Designing a minibinder against a Chitinolyticbacter monooxygenase

A methionine sits amid the binding site on our target, the antibiotic biosynthesis monooxygenase from Chitinolyticbacter, offering a flexible, nonpolar side chain where helices, strands and loops meet. The binder is a helical protein of 90 residues.

Target sequence: MFSQIVQFRLLAATEVDHFEALIDEMIAWLRAQPGFAGYQLFRAGRDGIDLIHWHDEAGCRASLAAFIETRLAQVLMALCEPQCNSFFGACRRWNGGTSLLLRQD

Starting binder: SEEEIEREIEEEIKKILKVARQIQVPEADELIFKIKFLKYYVEFQLEEVKKIGDEEERIRLLKEKLRALRRELRKLRRELRRIERRRRRR

Here is the predicted structure of the unmutated complex.
């Protein structure tokens, strides 16, 4: 499993419900991509972290390359502060039960 | 002027995006993702600041935002140089 993790901050003017509806659209797009394994969104006020899980690195990077060219990506990014942090990595250890965080199969 | 700084930022964004797209390695796509955040802020949210009617407040906010954008852009340029250097190493 390989994951993309992004830390972002919503603009003060961004309506949270509008952002969440666009996230639903993004999730639908992600589910159509080869190797999509799951999505998690965490928010504390305007601060957010999302995690996109993939079966392997190749699927992750191919879908990223496609996503950044979509209109959906443009609209979502325009709702955020211009600074973001990102992390890409393999899941090296998992010690958890069935939860909302991650499904392995 | 603020207009000149904004134009410089827009030109630099175009330049680094073009270079990043030409590299064609996985790390370049990660950087393009970050560049897009900056690009769309300039295209959409900076325009909202320009609509402020009070000239003093408009200029103050533009200066603040443009300084922040220049700092972030320098960060992205450093990241691009690291990707280019890593591509060339053995």
């Amino acid at each position: 499993m390989f994951s993309q993790i992004v830390q972002f901050r919503l603009l003060a003017a961004t309506e949270v419900d509008h952002f969440e509806a666009l996230i639903d659209e993004m999730i639908a797009w992600l589910r159509a991509q080869p190797g999509f394994a799951g999505y998690q969104l965490f928010r504390a006020g305007r601060d957010g972290i999302d995690l996109i899980h993939w079966h392997d690195e190749a699927g992750c990077r191919a879908s990223l390359a496609a996503f950044i060219e979509t209109r959906l990506a443009q609209v979502l990014m325009a709702l955020c502060e211009p600074q973001c942090n990102s992390f890409f990595g393999a899941c090296r250890r998992w010690n958890g039960g069935t939860s909302l965080l991650l499904r392995q199969d | 002027s603020e207009e000149e700084i904004e134009r410089e930022i827009e030109e630099e964004i175009k330049k680094i995006l073009k270079v990043a797209r030409q590299i064609q390695v996985p790390e370049a796509d990660e950087l393009i993702f970050k560049i897009k955040f900056l690009k769309y802020y300039v295209e959409f949210q900076l325009e909202e600041v320009k609509k402020i009617g009070d000239e003093e407040e408009r200029i103050r906010l533009l200066k603040e935002k443009l300084r922040a954008l220049r700092r972030e852009l320098r960060k992205l340029r450093r990241e691009l140089r690291r990707i280019e250097r890593r591509r060339r190493r053995r």

That methionine is the target's Met77. The binder's second helix lies across it with Phe33, Phe37 and Tyr40, while the target's Arg61 and Glu69 supply charged partners nearby. All structures and outcomes here come from computer prediction, and real binding may differ. Each mutant is compared with the parent sequence, meaning the best design so far, and every swap is in the binder.

1. What happens if we change Phe33 to Met, in the second helix? Prediction: the swap is expected to hurt. Phe33 nestles among the target's Val6, Leu64, Ile68, Met77 and Cys84, whereas the mutant cannot be placed reliably. Methionine is also nonpolar, so the shape and rigidity of the ring may matter here.

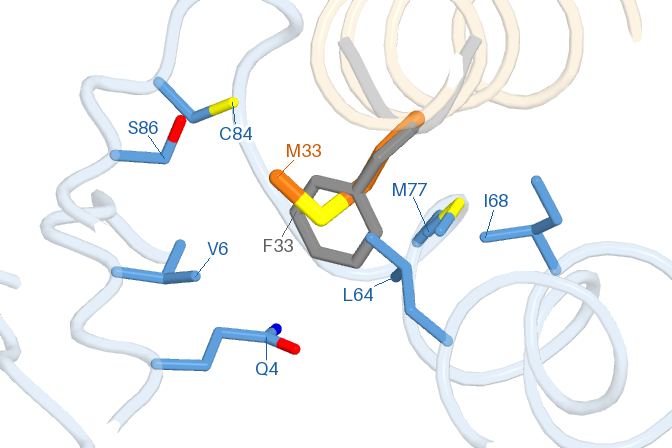
Phe33 to Met near the target's Val6, Leu64 and Met77, with the old side chain gray, the new one orange and target residues blue. Each close-up shows one of several predicted models, with close polar atoms joined by dashes; the text goes by what most predictions agree on, which may be fewer bonds.

2. How does Tyr41 to Asp fare, farther along that helix? Prediction: it is computed to be highly unfavorable. Tyr41 rests against the target's loop residues Leu11 and Pro82, and with aspartate the binding arrangement becomes uncertain. A short, charged side chain is probably a poor cover for these nonpolar groups.

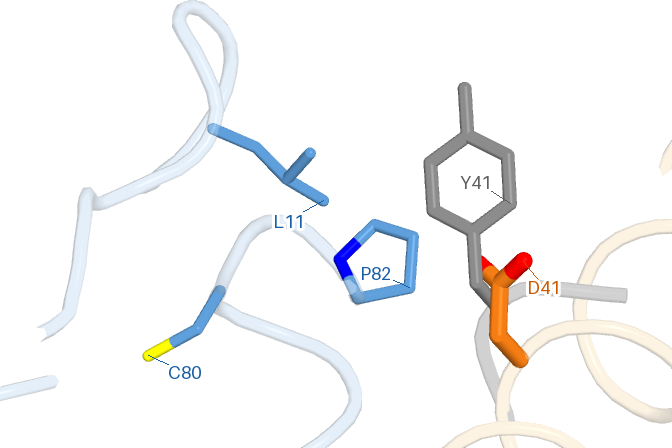
Tyr41 to Asp, with the target's Leu11, Cys80 and Pro82.

3. What about Tyr41 to Trp, together with Lys75 to Leu in the third helix? Prediction: the mutant scores far above the parent sequence and replaces it. Trp41 keeps the contact with the target's Pro82 but not Leu11, and the binder's Phe33 gains the target's Ser86. Neither residue at position 75 touches the target consistently here. A broad indole may suit the proline, and leucine may steady the helix, but their contributions cannot be separated.

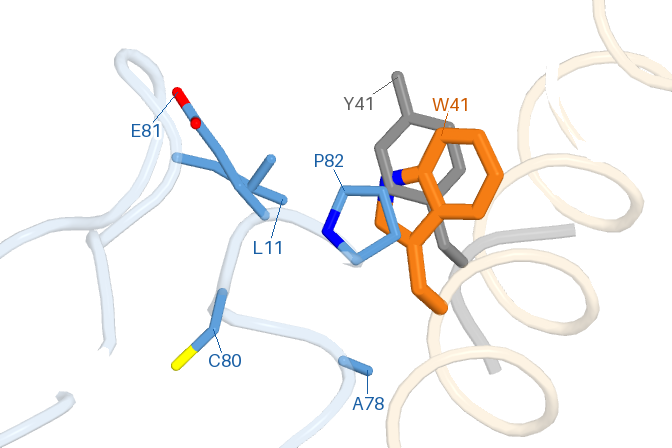
Tyr41 to Trp, with the target's Leu11, Glu81 and Pro82.

4. What follows from combining Glu30 to Ile, Phe33 to Trp and Trp41 to Phe? Prediction: the combination is expected to hurt badly. In the parent sequence, Glu30 pairs with the target's Arg61 and leans on Phe88, Phe33 fills the nonpolar patch, and Trp41 covers Pro82. The mutant has no dependable placement. Lost charge and altered ring sizes are all possible causes.

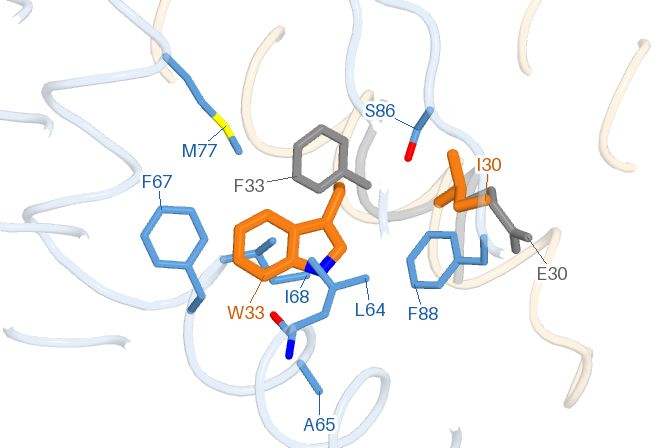
Phe33 to Trp and Glu30 to Ile, laid onto the earlier design's pose, near the target's Leu64, Ile68 and Phe88.

5. Where do Glu30 to Pro and Lys34 to Glu lead? Prediction: the pair is predicted to be strongly deleterious. Glu30 had its salt bridge to the target's Arg61, and Lys34, a helical turn away, lay against the target's Cys84. How the mutant would sit is unclear. Proline can disturb a helix and glutamate reverses the lysine's charge, so either could contribute.

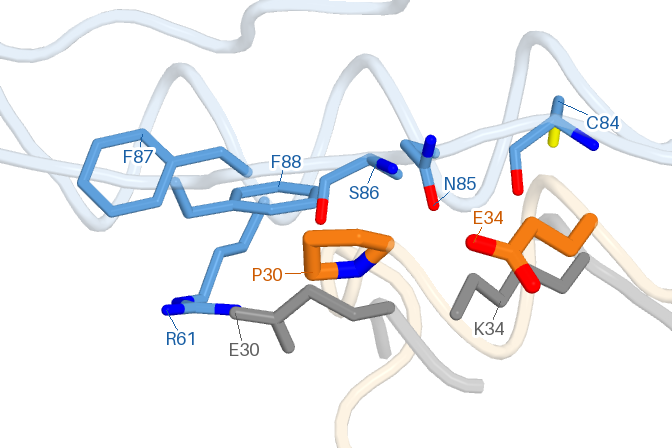
Glu30 to Pro and Lys34 to Glu, laid onto the earlier design's pose, near the target's Arg61, Cys84 and Phe88.

6. What does Lys36 to Tyr do in the second helix? Prediction: it is expected to help, and the mutant becomes the parent sequence. Lys36 touches the target's Ile68 and forms a salt bridge with Glu69. Tyr36 lies against both and hydrogen-bonds to Glu69. A ring with a polar tip seems well matched to a nonpolar residue next to an acidic one.

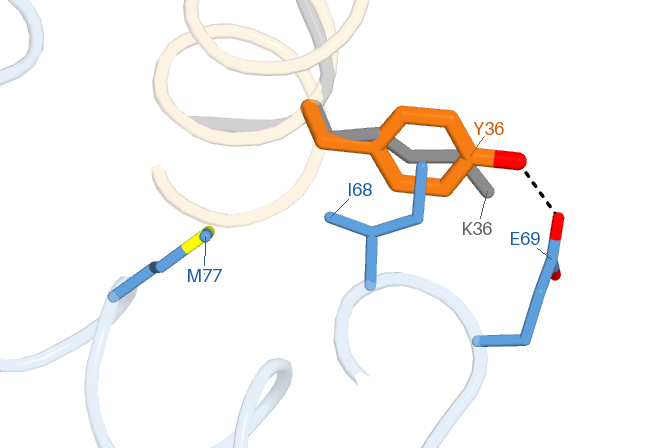
Lys36 to Tyr, with the target's Ile68, Glu69 and Met77.

7. Next door, what is the effect of Phe37 to Met? Prediction: the swap is predicted to be neutral, so the parent sequence stays. Phe37 meets the target's Phe8, Met77, Cys80 and Cys84. Methionine retains Met77 and Cys84, while the binder's Phe33 slips away from the target's Ile68. The extra reach of the ring is apparently dispensable.

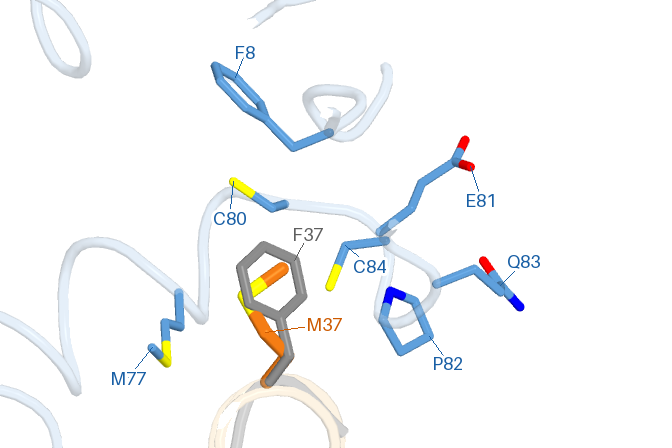
Phe37 to Met, with the target's Phe8, Met77, Cys80 and Cys84.

8. How does Glu30 to Pro behave alone? Prediction: the mutant is predicted to bind more weakly. In the current parent sequence, Glu30 rests on the target's Phe88. Proline keeps that contact and adds Ser86, so lost packing does not explain the result. The cost may lie in helix geometry or in removing a negative charge near the target's Arg61.

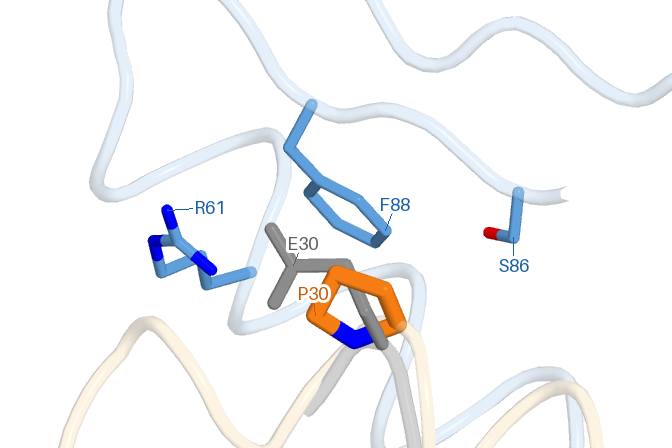
Glu30 to Pro, with the target's Arg61, Ser86 and Phe88.

9. What if Phe33 to Ser, Trp41 to Met and Gln45 to Leu come together? Prediction: the mutant scores far below the parent sequence. Previously, Phe33 occupied the patch around the target's Leu64, Trp41 lay on Glu81 and Pro82, and Gln45 only grazed Leu11. No trustworthy complex emerges now. Small, polar serine could leave that patch uncovered, though the other swaps may share the blame.

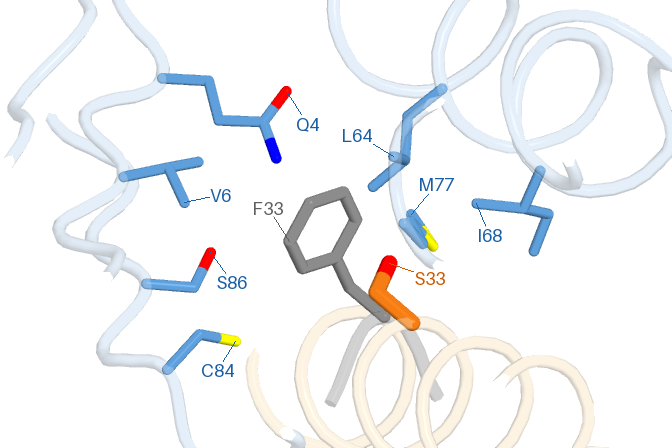
Phe33 to Ser, laid onto the earlier design's pose, near the target's Val6, Leu64 and Met77.

10. What comes of Glu30 to Gln with Phe33 to Trp? Prediction: the pair is computed to be unfavorable. Gln30 extends from the target's Phe88 to Ser86 and Phe87. Trp33 gives up the target's Cys84 but reaches Gln4 and Phe67. Elsewhere, the binder's Phe37 gains the target's Val6, and the binder's Pro26 loses its backbone hydrogen bond to the target's Arg61. The larger ring may shift the helix, though neither swap is isolated. Touching more of the target need not improve a design.

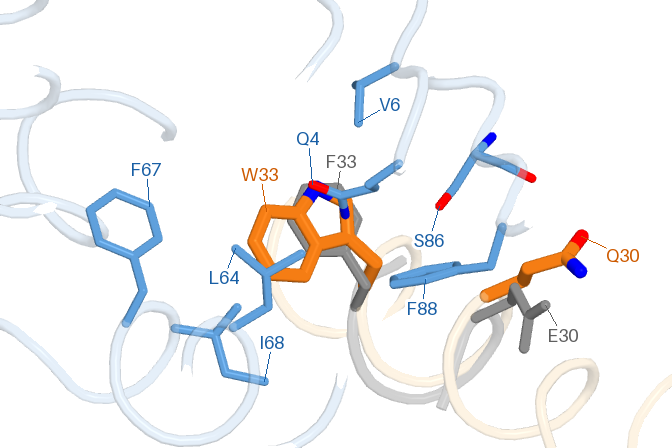
Phe33 to Trp and Glu30 to Gln, with the target's Gln4, Leu64, Phe67 and Phe88.

11. How do Asp29 to Gln, Tyr40 to Ile and Glu43 to Val fare along the second helix? Prediction: they are expected to hurt considerably. Asp29 forms a salt bridge with the target's Arg61. Tyr40 hydrogen-bonds to the backbone of the target's Ile68 and covers Ala73, Gln74 and Met77, while Glu43 just brushes Gln74. The mutant's position is unresolved, but glutamine cannot supply the charge, nor isoleucine the hydroxyl, and either loss could matter.

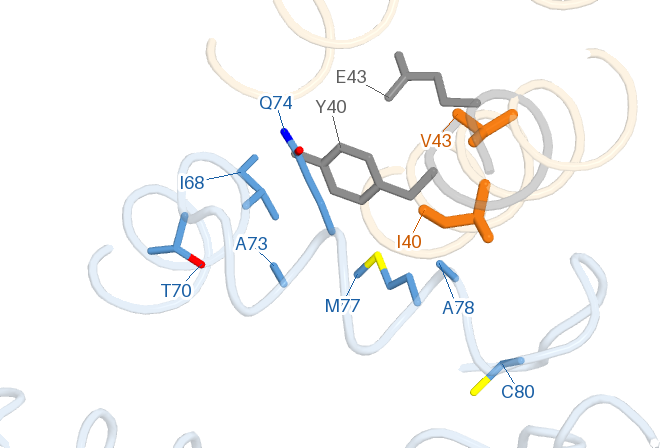
Tyr40 to Ile and Glu43 to Val, with the target's Ile68, Ala73, Gln74 and Met77.

12. What should we expect from Pro26 to Asp with Leu38 to Met? Prediction: the mutant is predicted to bind much more weakly. Pro26, early in the second helix, has a backbone hydrogen bond to the target's Arg61, which Asp26 hardly reaches. Position 38 skims the target's Pro82 either way. The binder's Arg21, Phe33 and Phe37 also lose the target's Glu69, Ile68 and Phe8, respectively. Proline's rigidity may help position the helix, although the methionine's part is unknown.

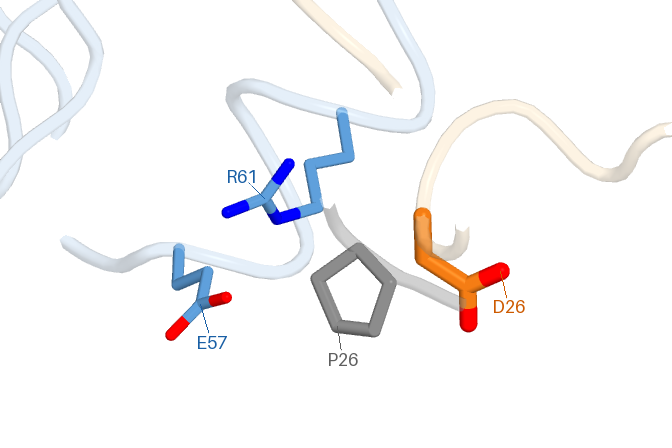
Pro26 to Asp, with the target's Glu57 and Arg61.

13. In the third helix, what does Glu72 to Val do? Prediction: it is computed to be very unfavorable. Glu72 lies against the target's loop residue Gln83 and hydrogen-bonds to it, while valine makes no lasting contact. The binder's Trp41 gains the target's Leu11, but Phe33 loses the target's Ile68. In this setting, valine seems to give up a polar link without replacing it.

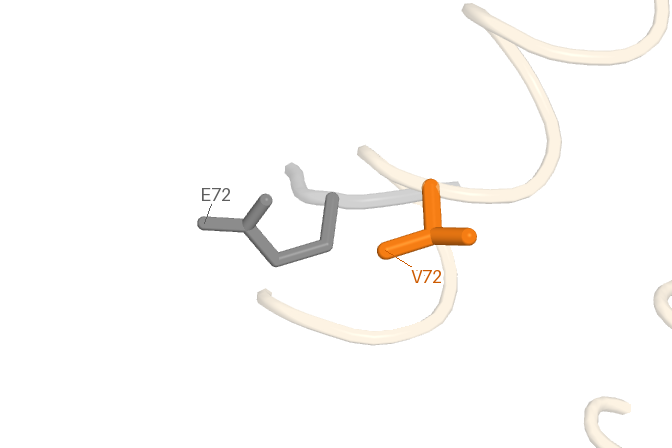
Glu72 to Val, with the old binder laid onto the new pose and no target residue close enough to draw.

14. What is the result of Lys34 to Ala? Prediction: the mutant scores below the parent sequence. Lys34 rests on the target's Cys84, which alanine scarcely touches, and the binder's Phe33 again loses the target's Ile68. Lysine's long hydrocarbon stem probably provides packing that a methyl group cannot.

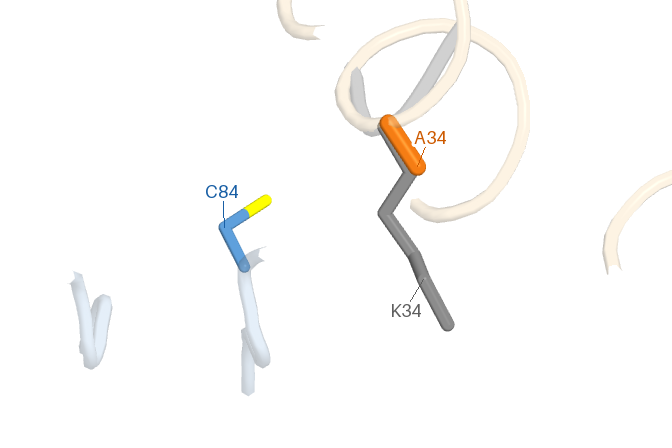
Lys34 to Ala, with the target's Cys84.

15. How does the site respond to Phe37 to Asn? Prediction: the swap is predicted to be deleterious. Asparagine keeps the target's Met77 and Cys84, drops Phe8 and Cys80, and hydrogen-bonds to the backbone of Glu81 and Pro82. The binder's Phe33 loses the target's Ile68. Methionine shed the same contacts without penalty, so the trouble may be placing a short polar group in nonpolar surroundings.

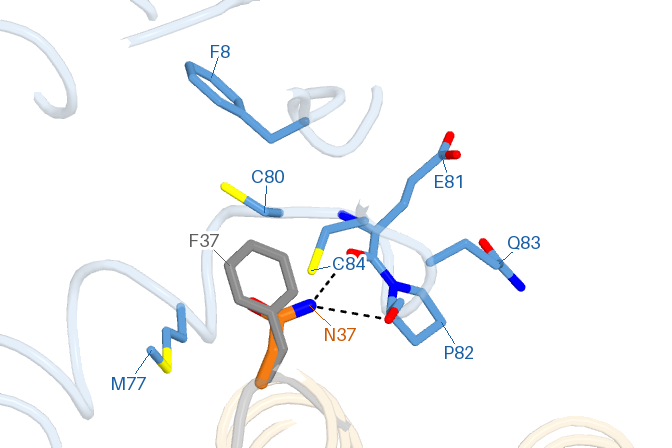
Phe37 to Asn, with the target's Met77, Glu81, Pro82 and Cys84.

16. What happens with Phe37 to Arg, Trp41 to Tyr and Phe44 to Gly? Prediction: the set is predicted to be roughly neutral and is not carried forward. Arg37 holds the target's Met77 and Cys84, perhaps using its long stem as methionine does. Tyr41 trades the target's Glu81 for Leu11 and keeps Pro82, while Gly44 nearly loses the target's Ala78, which Phe44 covered. The binder's Leu38 settles onto the target's Pro82, and Phe33 loses the target's Ile68 and Cys84. Gains and losses may be cancelling.

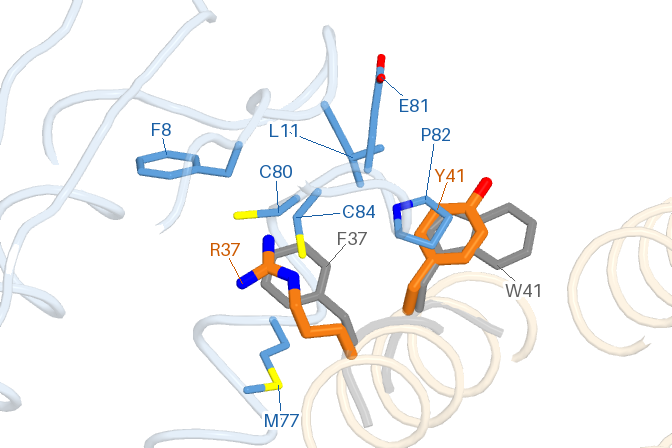
Phe37 to Arg and Trp41 to Tyr, with the target's Leu11, Met77, Pro82 and Cys84.

17. What if Val19 to Ala and Arg21 to Lys, in the first helix, accompany Glu72 to Val? Prediction: the mutant scores above the parent sequence and takes its place. Position 19 has no regular target contact before or after, and Lys21 preserves the salt bridge to the target's Glu69. Val72 lacks glutamate's hydrogen bond but now rests on the target's Pro82 and Gln83. The binder's Lys34 gains the target's Asn85 and Ser86, and Trp41 gains the target's Leu11. Since Val72 alone was strongly unfavorable, the first-helix swaps may change how the binder sits, though the contacts do not show how.

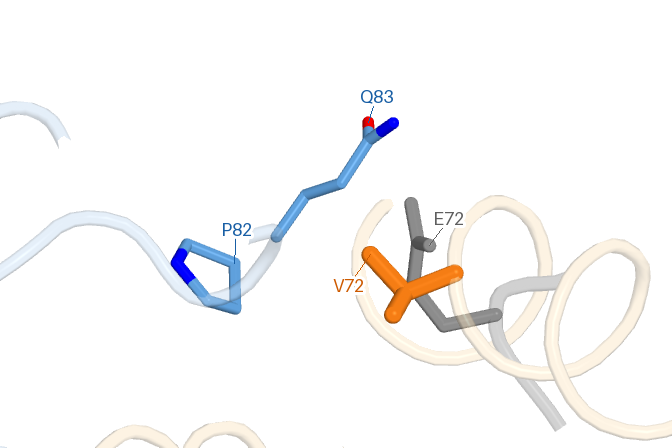
Glu72 to Val, with the target's Pro82 and Gln83.

18. What does Tyr36 to Trp bring? Prediction: the mutant is predicted to bind more weakly. Tryptophan still lies against the target's Ile68 and Glu69, but the hydrogen bond to Glu69 disappears. The binder's Glu30 gains a salt bridge to the target's Arg61, while Phe37 loses the target's Phe8. Tyrosine's advantage plausibly comes from pairing a ring with a well-placed hydroxyl.

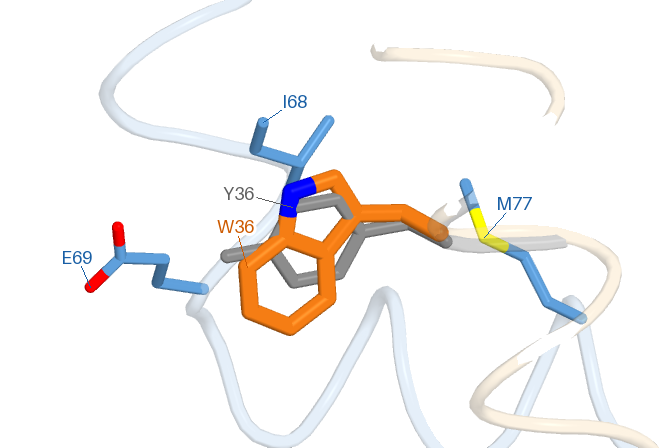
Tyr36 to Trp, with the target's Ile68, Glu69 and Met77.

19. How do Phe33 to Val, Lys34 to Glu and Ile35 to Leu work together? Prediction: they are computed to be unfavorable. Val33 keeps the target's Leu64 and Ser86 and adds Phe88, but abandons Val6, Ile68, Met77 and Cys84. Glu34 stays on the target's Cys84 and hydrogen-bonds to Ser86, while position 35 has no stable contact either way. The binder's Gln24 takes over the backbone bond to the target's Arg61 from Pro26, which now touches the target's Phe2. The binder's Val72 and Leu75 lose the target's Pro82 and Gln83, respectively. Valine may underfill the patch, but the effect belongs to the whole set.

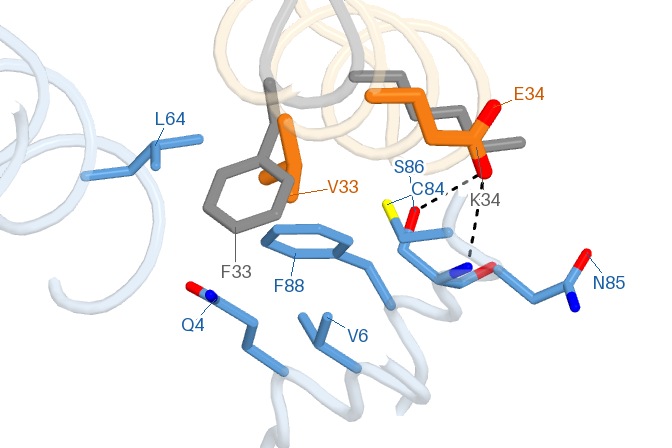
Phe33 to Val and Lys34 to Glu, with the target's Val6, Leu64, Cys84 and Ser86.

The best design overall is mutant 17, which carries Val19 to Ala, Arg21 to Lys, Lys36 to Tyr, Tyr41 to Trp, Glu72 to Val and Lys75 to Leu. It scores far above the starting binder, and its interface is modelled with confidence.

Final binder: SEEEIEREIEEEIKKILKAAKQIQVPEADELIFKIYFLKYWVEFQLEEVKKIGDEEERIRLLKEKLRALRRVLRLLRRELRRIERRRRRR

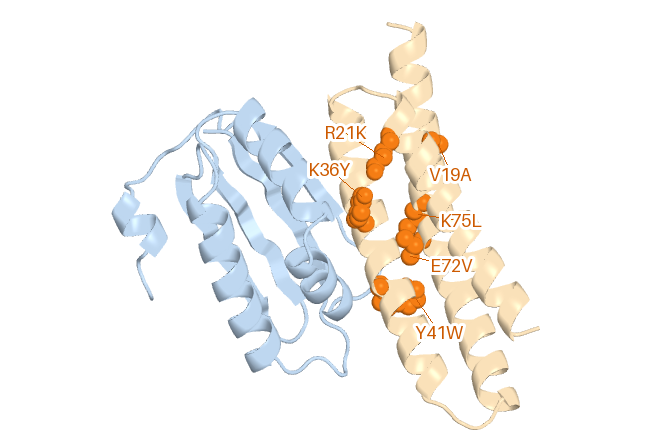
The whole final complex, with the target pale blue, the binder pale orange and side chains that differ from the start shown as orange spheres.

What does this target want from a binder? The predictions favor a helix with an aromatic face. Phe33 fits among the target's Val6, Leu64, Ile68 and Met77, and every mutant replacing it scores lower. Position 36 favors tyrosine, which covers the target's Ile68 and hydrogen-bonds to Glu69. Position 41 appears to want a large ring over the target's Pro82. Position 37 is more forgiving, accepting phenylalanine or methionine, and arginine in one combination. Tyr40, over the target's Met77, looks worth keeping, though it is never changed alone.

Around that face, the predictions favor keeping the binder's Pro26, Asp29 and Glu30 near the target's Arg61 and Phe88, a long side chain such as Lys34 against the target's Cys84, and a positive residue at position 21 facing the target's Glu69. They argue against aspartate at 41, asparagine at 37, alanine at 34, proline at 30 and tryptophan at 36. Valine at 72, beside the target's Pro82 and Gln83, is favored only in company with the first-helix swaps, so it should not be carried over alone.